# Reading a nanobody interface with ribosomal protein mL53

Our target was the large ribosomal subunit protein mL53 from Mucoromycota: MLKYINKVDIKFAPFSPSAKSSRLFLARIMTDKARLANPNAIINTTVLSDPNEDPVINIIYRDGKKLYLRPGNKNIDEVLYIVNKYLRRLKEEDDFAV

Our starting binder was this nanobody: EVQLVESGGGVVQPGRSLRLSCAASGFTFKNYPMHWVRQAPGKGLEWIGNIFSEETTDYNPSLKSLVTISRDDSTNTLYLQMNSLRAEDTAIYYCAKTKEDYLLFPPDLSDLYWGKGTLVTVSS

Backbone model:
Amino acid sequence: MLKYINKVDIKFAPFSPSAKSSRLFLARIMTDKARLANPNAIINTTVLSDPNEDPVINIIYRDGKKLYLRPGNKNIDEVLYIVNKYLRRLKEEDDFAV
Amino acid sequence: EVQLVESGGGVVQPGRSLRLSCAASGFTFKNYPMHWVRQAPGKGLEWIGNIFSEETTDYNPSLKSLVTISRDDSTNTLYLQMNSLRAEDTAIYYCAKTKEDYLLFPPDLSDLYWGKGTLVTVSS
Repeated sequence: MLKYINKVDIKFAPFSPSAKSSRLFLARIMTDKARLANPNAIINTTVLSDPNEDPVINIIYRDGKKLYLRPGNKNIDEVLYIVNKYLRRLKEEDDFAV
Repeated sequence: EVQLVESGGGVVQPGRSLRLSCAASGFTFKNYPMHWVRQAPGKGLEWIGNIFSEETTDYNPSLKSLVTISRDDSTNTLYLQMNSLRAEDTAIYYCAKTKEDYLLFPPDLSDLYWGKGTLVTVSS
């Protein structure tokens, strides 16, 4: 996953019910496997003090393209689908790189 | 039901500043990223920038020093502040909304819901 990602910014209130998919996404990208795939990837978290403030996930892909999403009304599978949709394109570019 | 109505356009002298407004209705404004796009006469569409939240904006690098995008979620209003206007800034300026509440940048401009536009003419 992180092979194609330069930066991840995650903002959430850690104990808010709406933050579940944000915590799960963070856990997926902080594994040893993920970090070995790109040790230079920047992962920032911002703890929101207002639990009613909606969480956000911001991603900068390897090619500079940016993803902004609001994970509060999405489960982890929906979040991963959105994030991985563009990663598939970047993987195809690696396979055909000139 | 989505409605985006731009205003604040008109004739302005070079070197002046102008603020455009976009009144939004028919959706939960605060949940959606918003964009400004312009089209000069006889030219293609030029993405100006977006605003995801009051604190999260992205700009076209060529326009970054000249424009500021802001939003007021309590009044469902999007703003574009333009400074040091030049004749090449003459264009129809459009407010735009993404179809989804997530956004991949640079956006595919064909996937946006567009306002009617407001004409800005920079002329002495």

The site centred on a target strand, Lys65 to Leu69, with Arg70 and Lys74 in a loop and Ile82 and Tyr86 on a helix nearby. The nanobody's CDR3 paired with that strand backbone to backbone, while CDR2 lay against target Tyr68.

Every structure and outcome here was computed, and none was measured. Numbering is sequential along each chain, with no antibody scheme. Each design was built on the best so far, which we will call the template.

## 1. F105L

We began in CDR3, where Phe105 packed against target Lys66 and shared a backbone hydrogen bond with it. Leucine was predicted to strengthen binding, and it entered the template. The bond survived without the packing, so the ring seemed dispensable, although the contacts did not explain the gain.

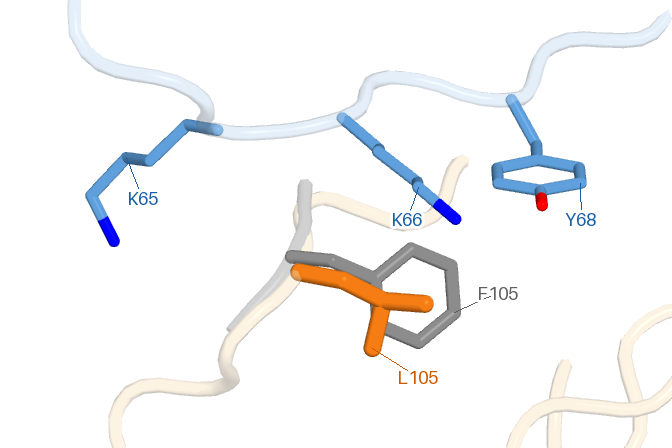
F105L beside target Lys65, Lys66 and Tyr68, with the old side chain gray, the new one orange and target residues blue. In every panel, a dashed line is a polar contact in that particular model; the text follows the consensus of the predictions, so the two can differ.

## 2. F52I, D101E and P106Y

Phe52 lay against target Tyr68, Leu69 and Arg70, Asp101 formed a salt bridge with target Lys74, and Pro106 touched target Lys65. Replacing all three was predicted to weaken binding greatly. No reliable pose emerged, so no single substitution could be blamed.

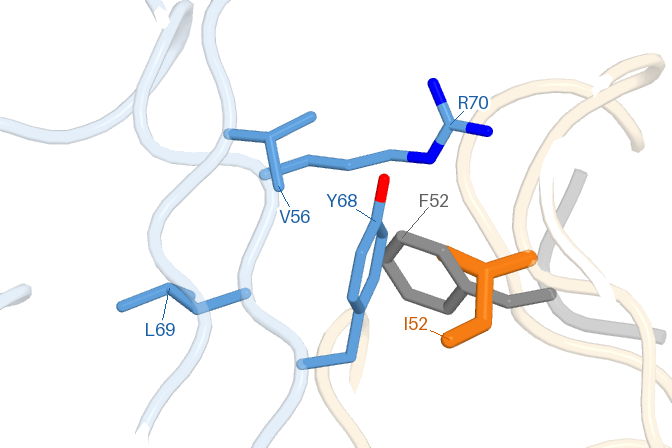
F52I near target Val56, Tyr68, Leu69 and Arg70.

## 3. F52N and Y102F

Here Phe52 changed alongside Tyr102, which rested on target Leu67, Leu69 and Ile82. Predicted binding weakened sharply, and the nanobody could not be placed with confidence. A small, polar asparagine may have been a poor substitute for a ring, but the missing tyrosine hydroxyl could also have mattered.

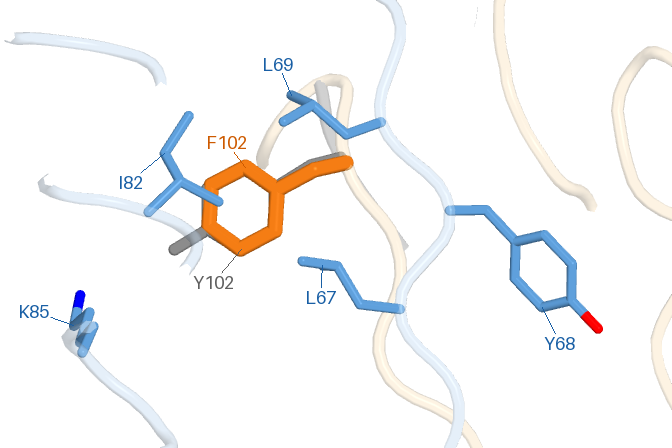
Y102F among target Leu67, Leu69, Ile82 and Lys85.

## 4. N31S and L105P

Asn31 in CDR1 only grazed target Arg70, whereas Leu105 made the backbone bond to target Lys66. This pair was predicted to weaken binding. Pro105 packed widely, reaching target Tyr61 and Tyr86, yet that bond disappeared. Proline has no amide hydrogen to donate, which probably disrupted the strand pairing.

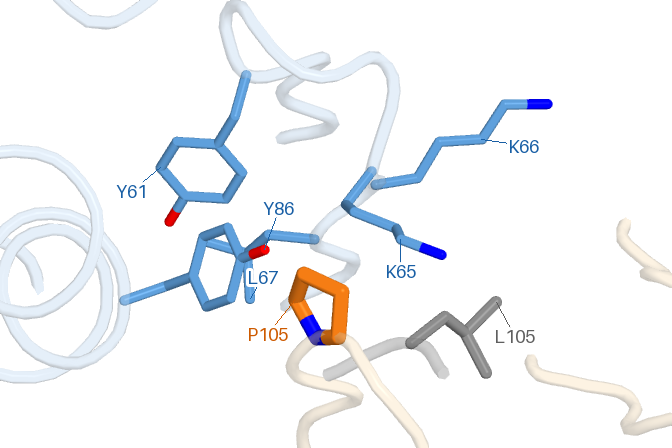
L105P near target Tyr61, Lys66 and Tyr86, with the old binder laid onto the new pose.

## 5. L105P and L112V

Proline again replaced Leu105, the partner of target Lys66, now with a substitution at Leu112, which had no lasting target contact. Once more, the prediction was weaker binding. New packing again came with loss of the backbone bond, making the shared proline the likely cause.

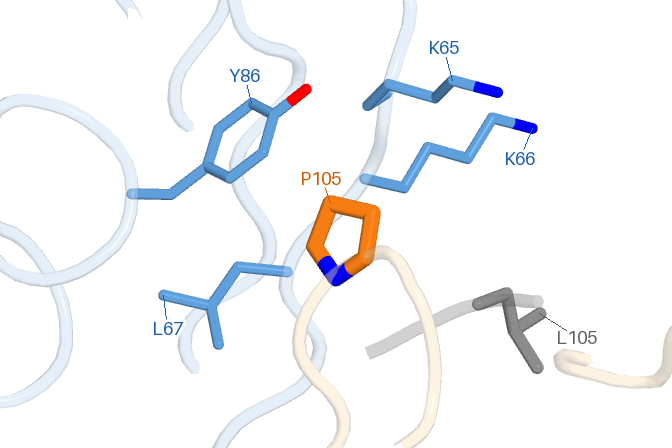
L105P near target Lys65, Lys66 and Tyr86, with the old binder laid onto the new pose.

## 6. K30A, D101K and Y102N

Lys30 brushed target Arg70, Asp101 paired with target Lys74, and Tyr102 covered the hydrophobic patch around target Leu69. Modelled binding became far weaker, with no dependable pose. Plausibly, Lys101 repelled target Lys74 and asparagine left the patch uncovered, though these effects were not separated.

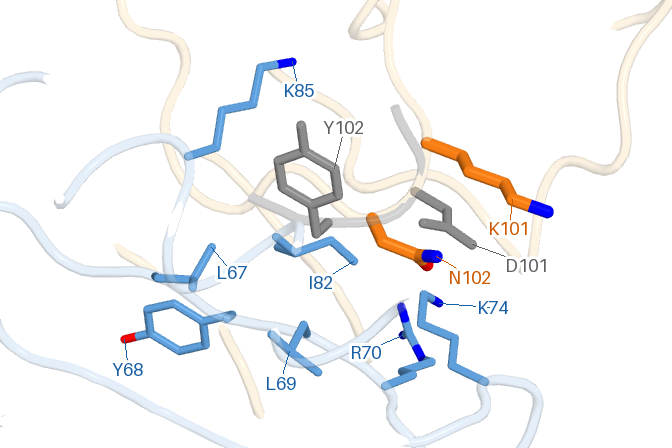
Y102N and D101K with target Leu67, Leu69, Lys74 and Ile82.

## 7. K30E and S53W

Lys30 and Ser53 both made only glancing contact with target Arg70. Their replacement left predicted binding about the same. Glu30 found no steady partner, while Trp53 settled against target Tyr68 and Arg70. Phe52 lost its hold on target Leu69 and Arg70, so one ring's gain may have offset the other's loss.

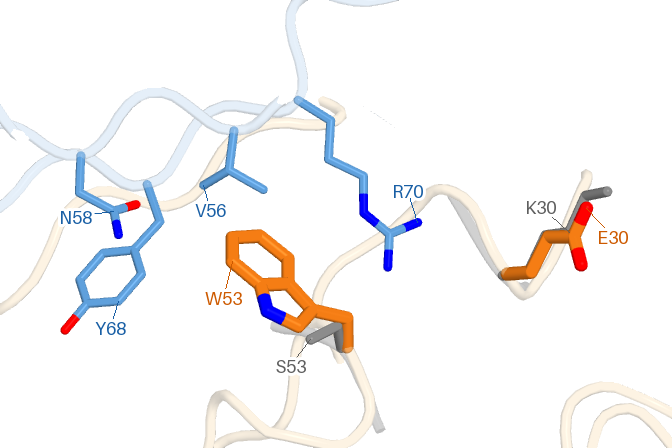
S53W and K30E with target Val56, Tyr68 and Arg70.

## 8. L103V and P106Q

Leu103 held target Tyr68 through both packing and a backbone hydrogen bond, and Pro106 leaned on target Lys65. These substitutions were predicted to weaken binding severely. No trustworthy pose remained to inspect, but losing proline's rigidity could have loosened CDR3.

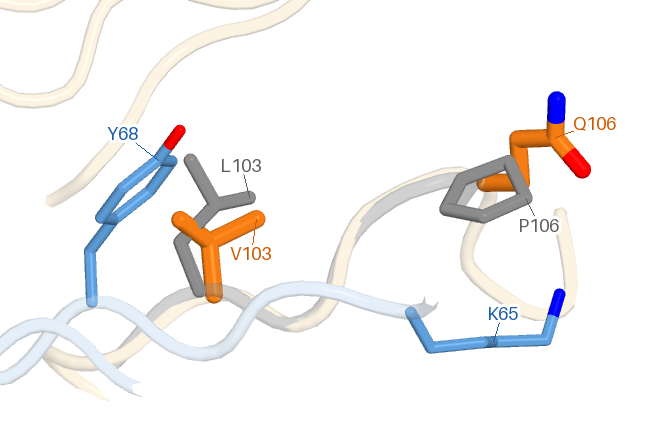
L103V and P106Q beside target Lys65 and Tyr68.

## 9. F29I, L103I and L104P

Phe29 had no steady target contact, Leu103 paired with target Tyr68, and Leu104 nestled among target Tyr61, Lys65, Leu67 and Tyr86. The prediction was much weaker binding, without a credible pose. Proline may have distorted the pairing segment, although it was not tested alone.

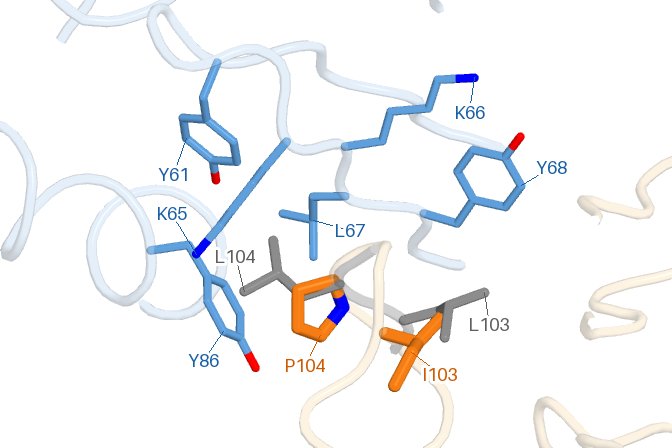
L104P and L103I among target Tyr61, Leu67, Tyr68 and Tyr86.

## 10. K30Y and L103Y

Next, tyrosines replaced Lys30, at the fringe of target Arg70, and Leu103, against target Tyr68. Binding was predicted to weaken. Yet Tyr30 gained a hydrogen bond to target Asp54 and Tyr103 kept both of leucine's interactions, so the contacts offered no explanation.

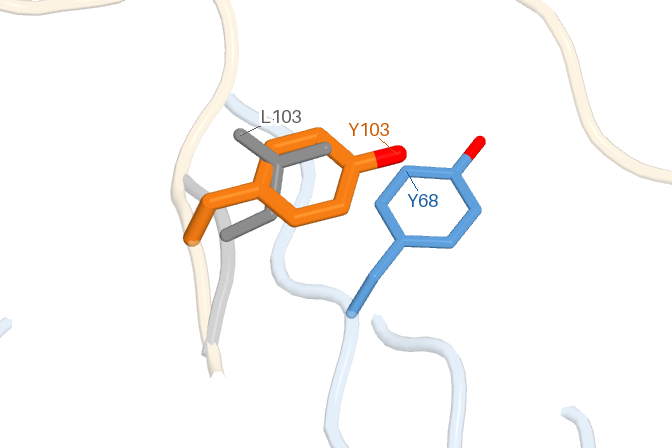
L103Y beside target Tyr68.

## 11. F52L and L105Y

Phe52 spanned target Tyr68 to Arg70, and Leu105 was bonded to target Lys66. Together, the substitutions weakened predicted binding. Tyr105 kept its backbone bond, but Leu52 packed only against target Tyr68, which lost contacts with binder Thr56, Asp58 and Leu103. Thinner coverage of the strand was a plausible cause.

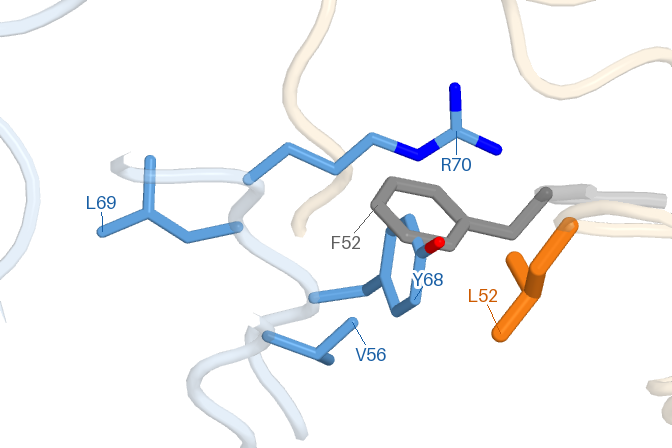
F52L near target Val56, Tyr68, Leu69 and Arg70.

## 12. L105R

What about a positive charge in place of Leu105, the backbone partner of target Lys66? Predicted binding was essentially unchanged. Arg105 preserved the bond while some CDR2 contacts rearranged, suggesting that this position depended more on its backbone than on its side chain.

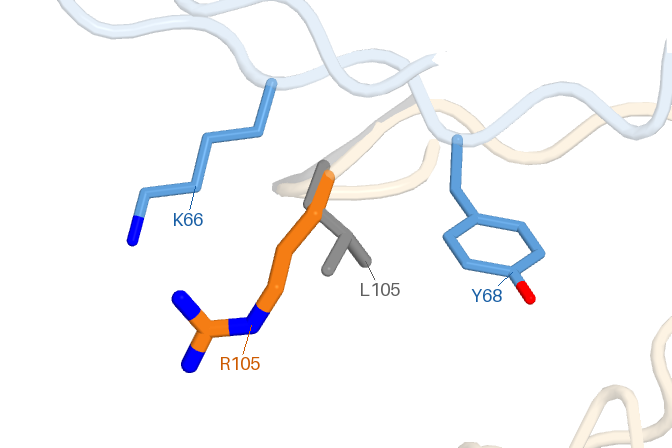
L105R beside target Lys66 and Tyr68.

## 13. F52L

Now Phe52, lying across target Tyr68, Leu69 and Arg70, changed alone. Leucine was predicted to weaken binding. It still reached target Tyr68 and Arg70 but missed Leu69, and binder Asp58 lost its hydrogen bond to target Tyr68. The broad ring apparently fitted this surface better than a smaller hydrophobic group.

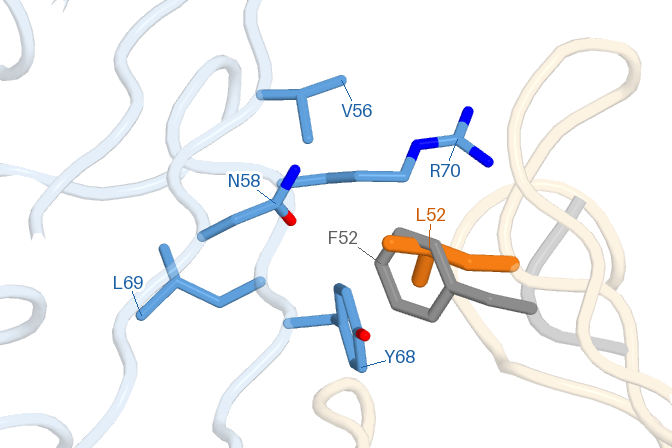
F52L with target Val56, Asn58, Tyr68, Leu69 and Arg70.

## 14. P33A and D58S

Pro33 in CDR1 had no regular target partner, and Asp58 in CDR2 hydrogen-bonded to target Tyr68. The pair was predicted to strengthen binding, and both joined the template. Neither new residue touched the target steadily, while Lys30 gained a backbone hydrogen bond to target Arg70 and Phe52 slipped off target Leu69. The benefit may have come indirectly, through loop shape.

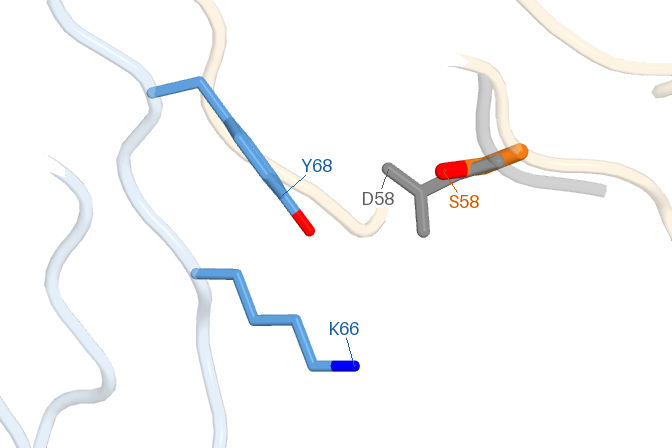
D58S near target Lys66 and Tyr68.

## 15. L103V

Leu103, packed against and bonded to target Tyr68, was the only residue replaced here. Valine made little difference to predicted binding, and the template kept leucine. Both interactions persisted. That tolerance pointed toward P106Q as the trouble in design 8, although the template had since changed.

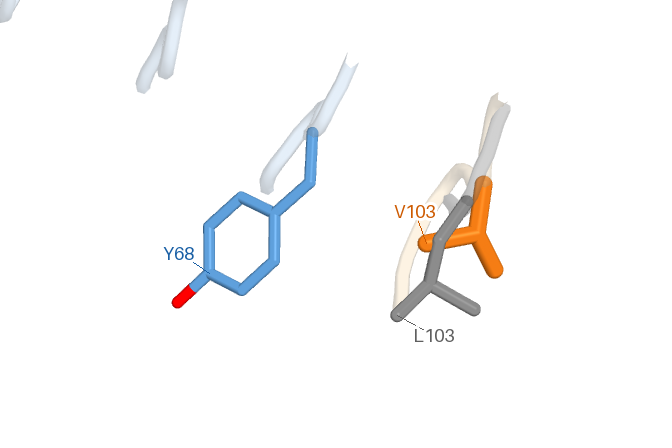
L103V against target Tyr68.

## 16. N31S, L103I and L104I

Asn31 skimmed target Arg70, Leu103 paired with target Tyr68, and Leu104 contacted target Lys65 and Leu67. A large weakening of binding was predicted. Still, both isoleucines retained those contacts, Ile104 reached target Tyr86, and Ser31 made a backbone hydrogen bond to target Arg70. The contacts did not account for the loss.

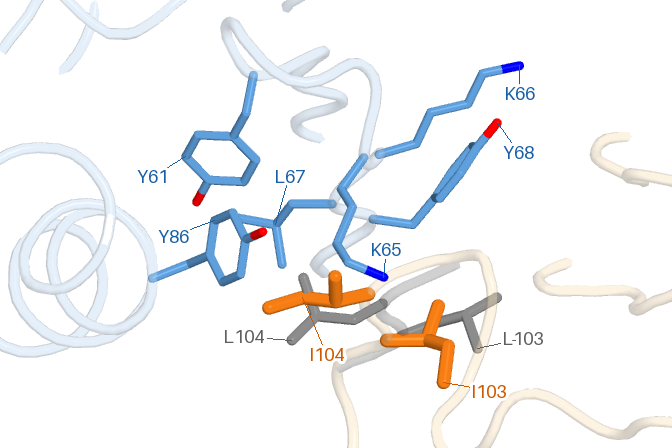
L104I and L103I among target Lys65, Leu67, Tyr68 and Tyr86.

## 17. K30R, S53N and L103V

Lys30 had a backbone hydrogen bond to target Arg70, Ser53 scarcely reached that arginine, and Leu103 sat on target Tyr68. This combination was predicted to strengthen binding and became the template. Arg30 formed a salt bridge with target Asp54, Asn53 grazed target Val56, and Val103 kept leucine's interactions. Phe52 also gained packing against target Val56 and Leu69. Since valine alone had been neutral, the new charge pair and wider packing were plausible contributors.

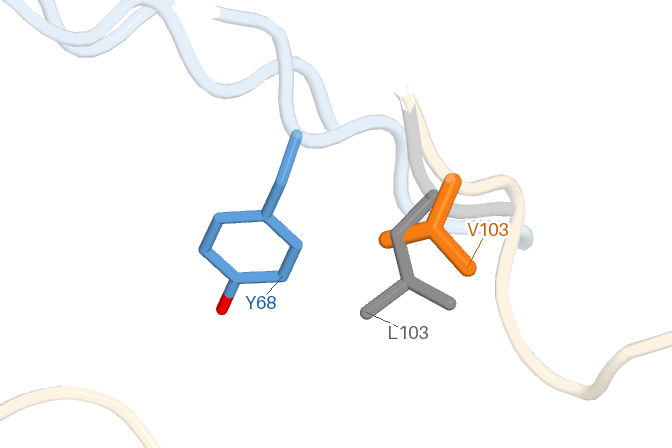
L103V next to target Tyr68.

## What this target wants from a binder

Design 17 was the best overall, predicted to bind far more strongly than the start, with a confidently modelled interface. It carried K30R, P33A, S53N, D58S, L103V and F105L: EVQLVESGGGVVQPGRSLRLSCAASGFTFRNYAMHWVRQAPGKGLEWIGNIFNEETTSYNPSLKSLVTISRDDSTNTLYLQMNSLRAEDTAIYYCAKTKEDYVLLPPDLSDLYWGKGTLVTVSS

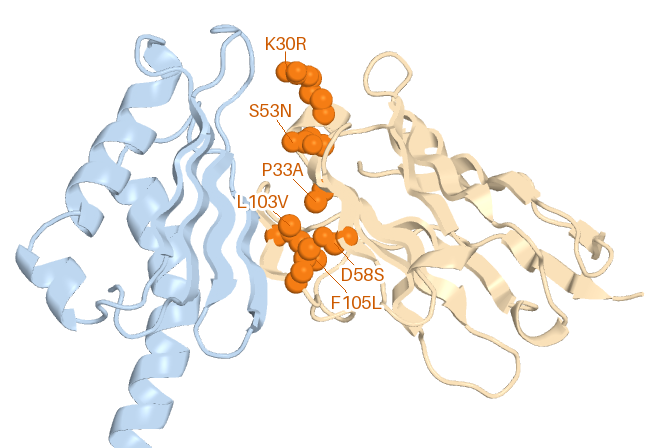
The whole final complex, with the target pale blue, the binder pale orange and side chains that differ from the start as orange spheres.

So what should we take away? The predictions favored a CDR3 that paired with the target strand, using the backbones of positions 103 and 105 to hold target Tyr68 and Lys66. Leucine or valine suited 103, and leucine or arginine suited 105. Around them, the best design kept Tyr102 and Leu104 on the hydrophobic surface between strand and helix, acidic Asp101 opposite target Lys74, and Pro106 beside target Lys65.

Outside CDR3, the predictions favored aromatic Phe52 across the strand. Arg30 facing target Asp54, Asn53, and the small residues Ala33 and Ser58 were favored too, though only tested in combinations.

The clearest things to avoid were proline at binder position 105 and a smaller side chain at 52. Every design that altered 101, 102, 104 or 106 was also predicted to bind far more weakly, but each carried several substitutions, so the case for any one of those residues remained less certain.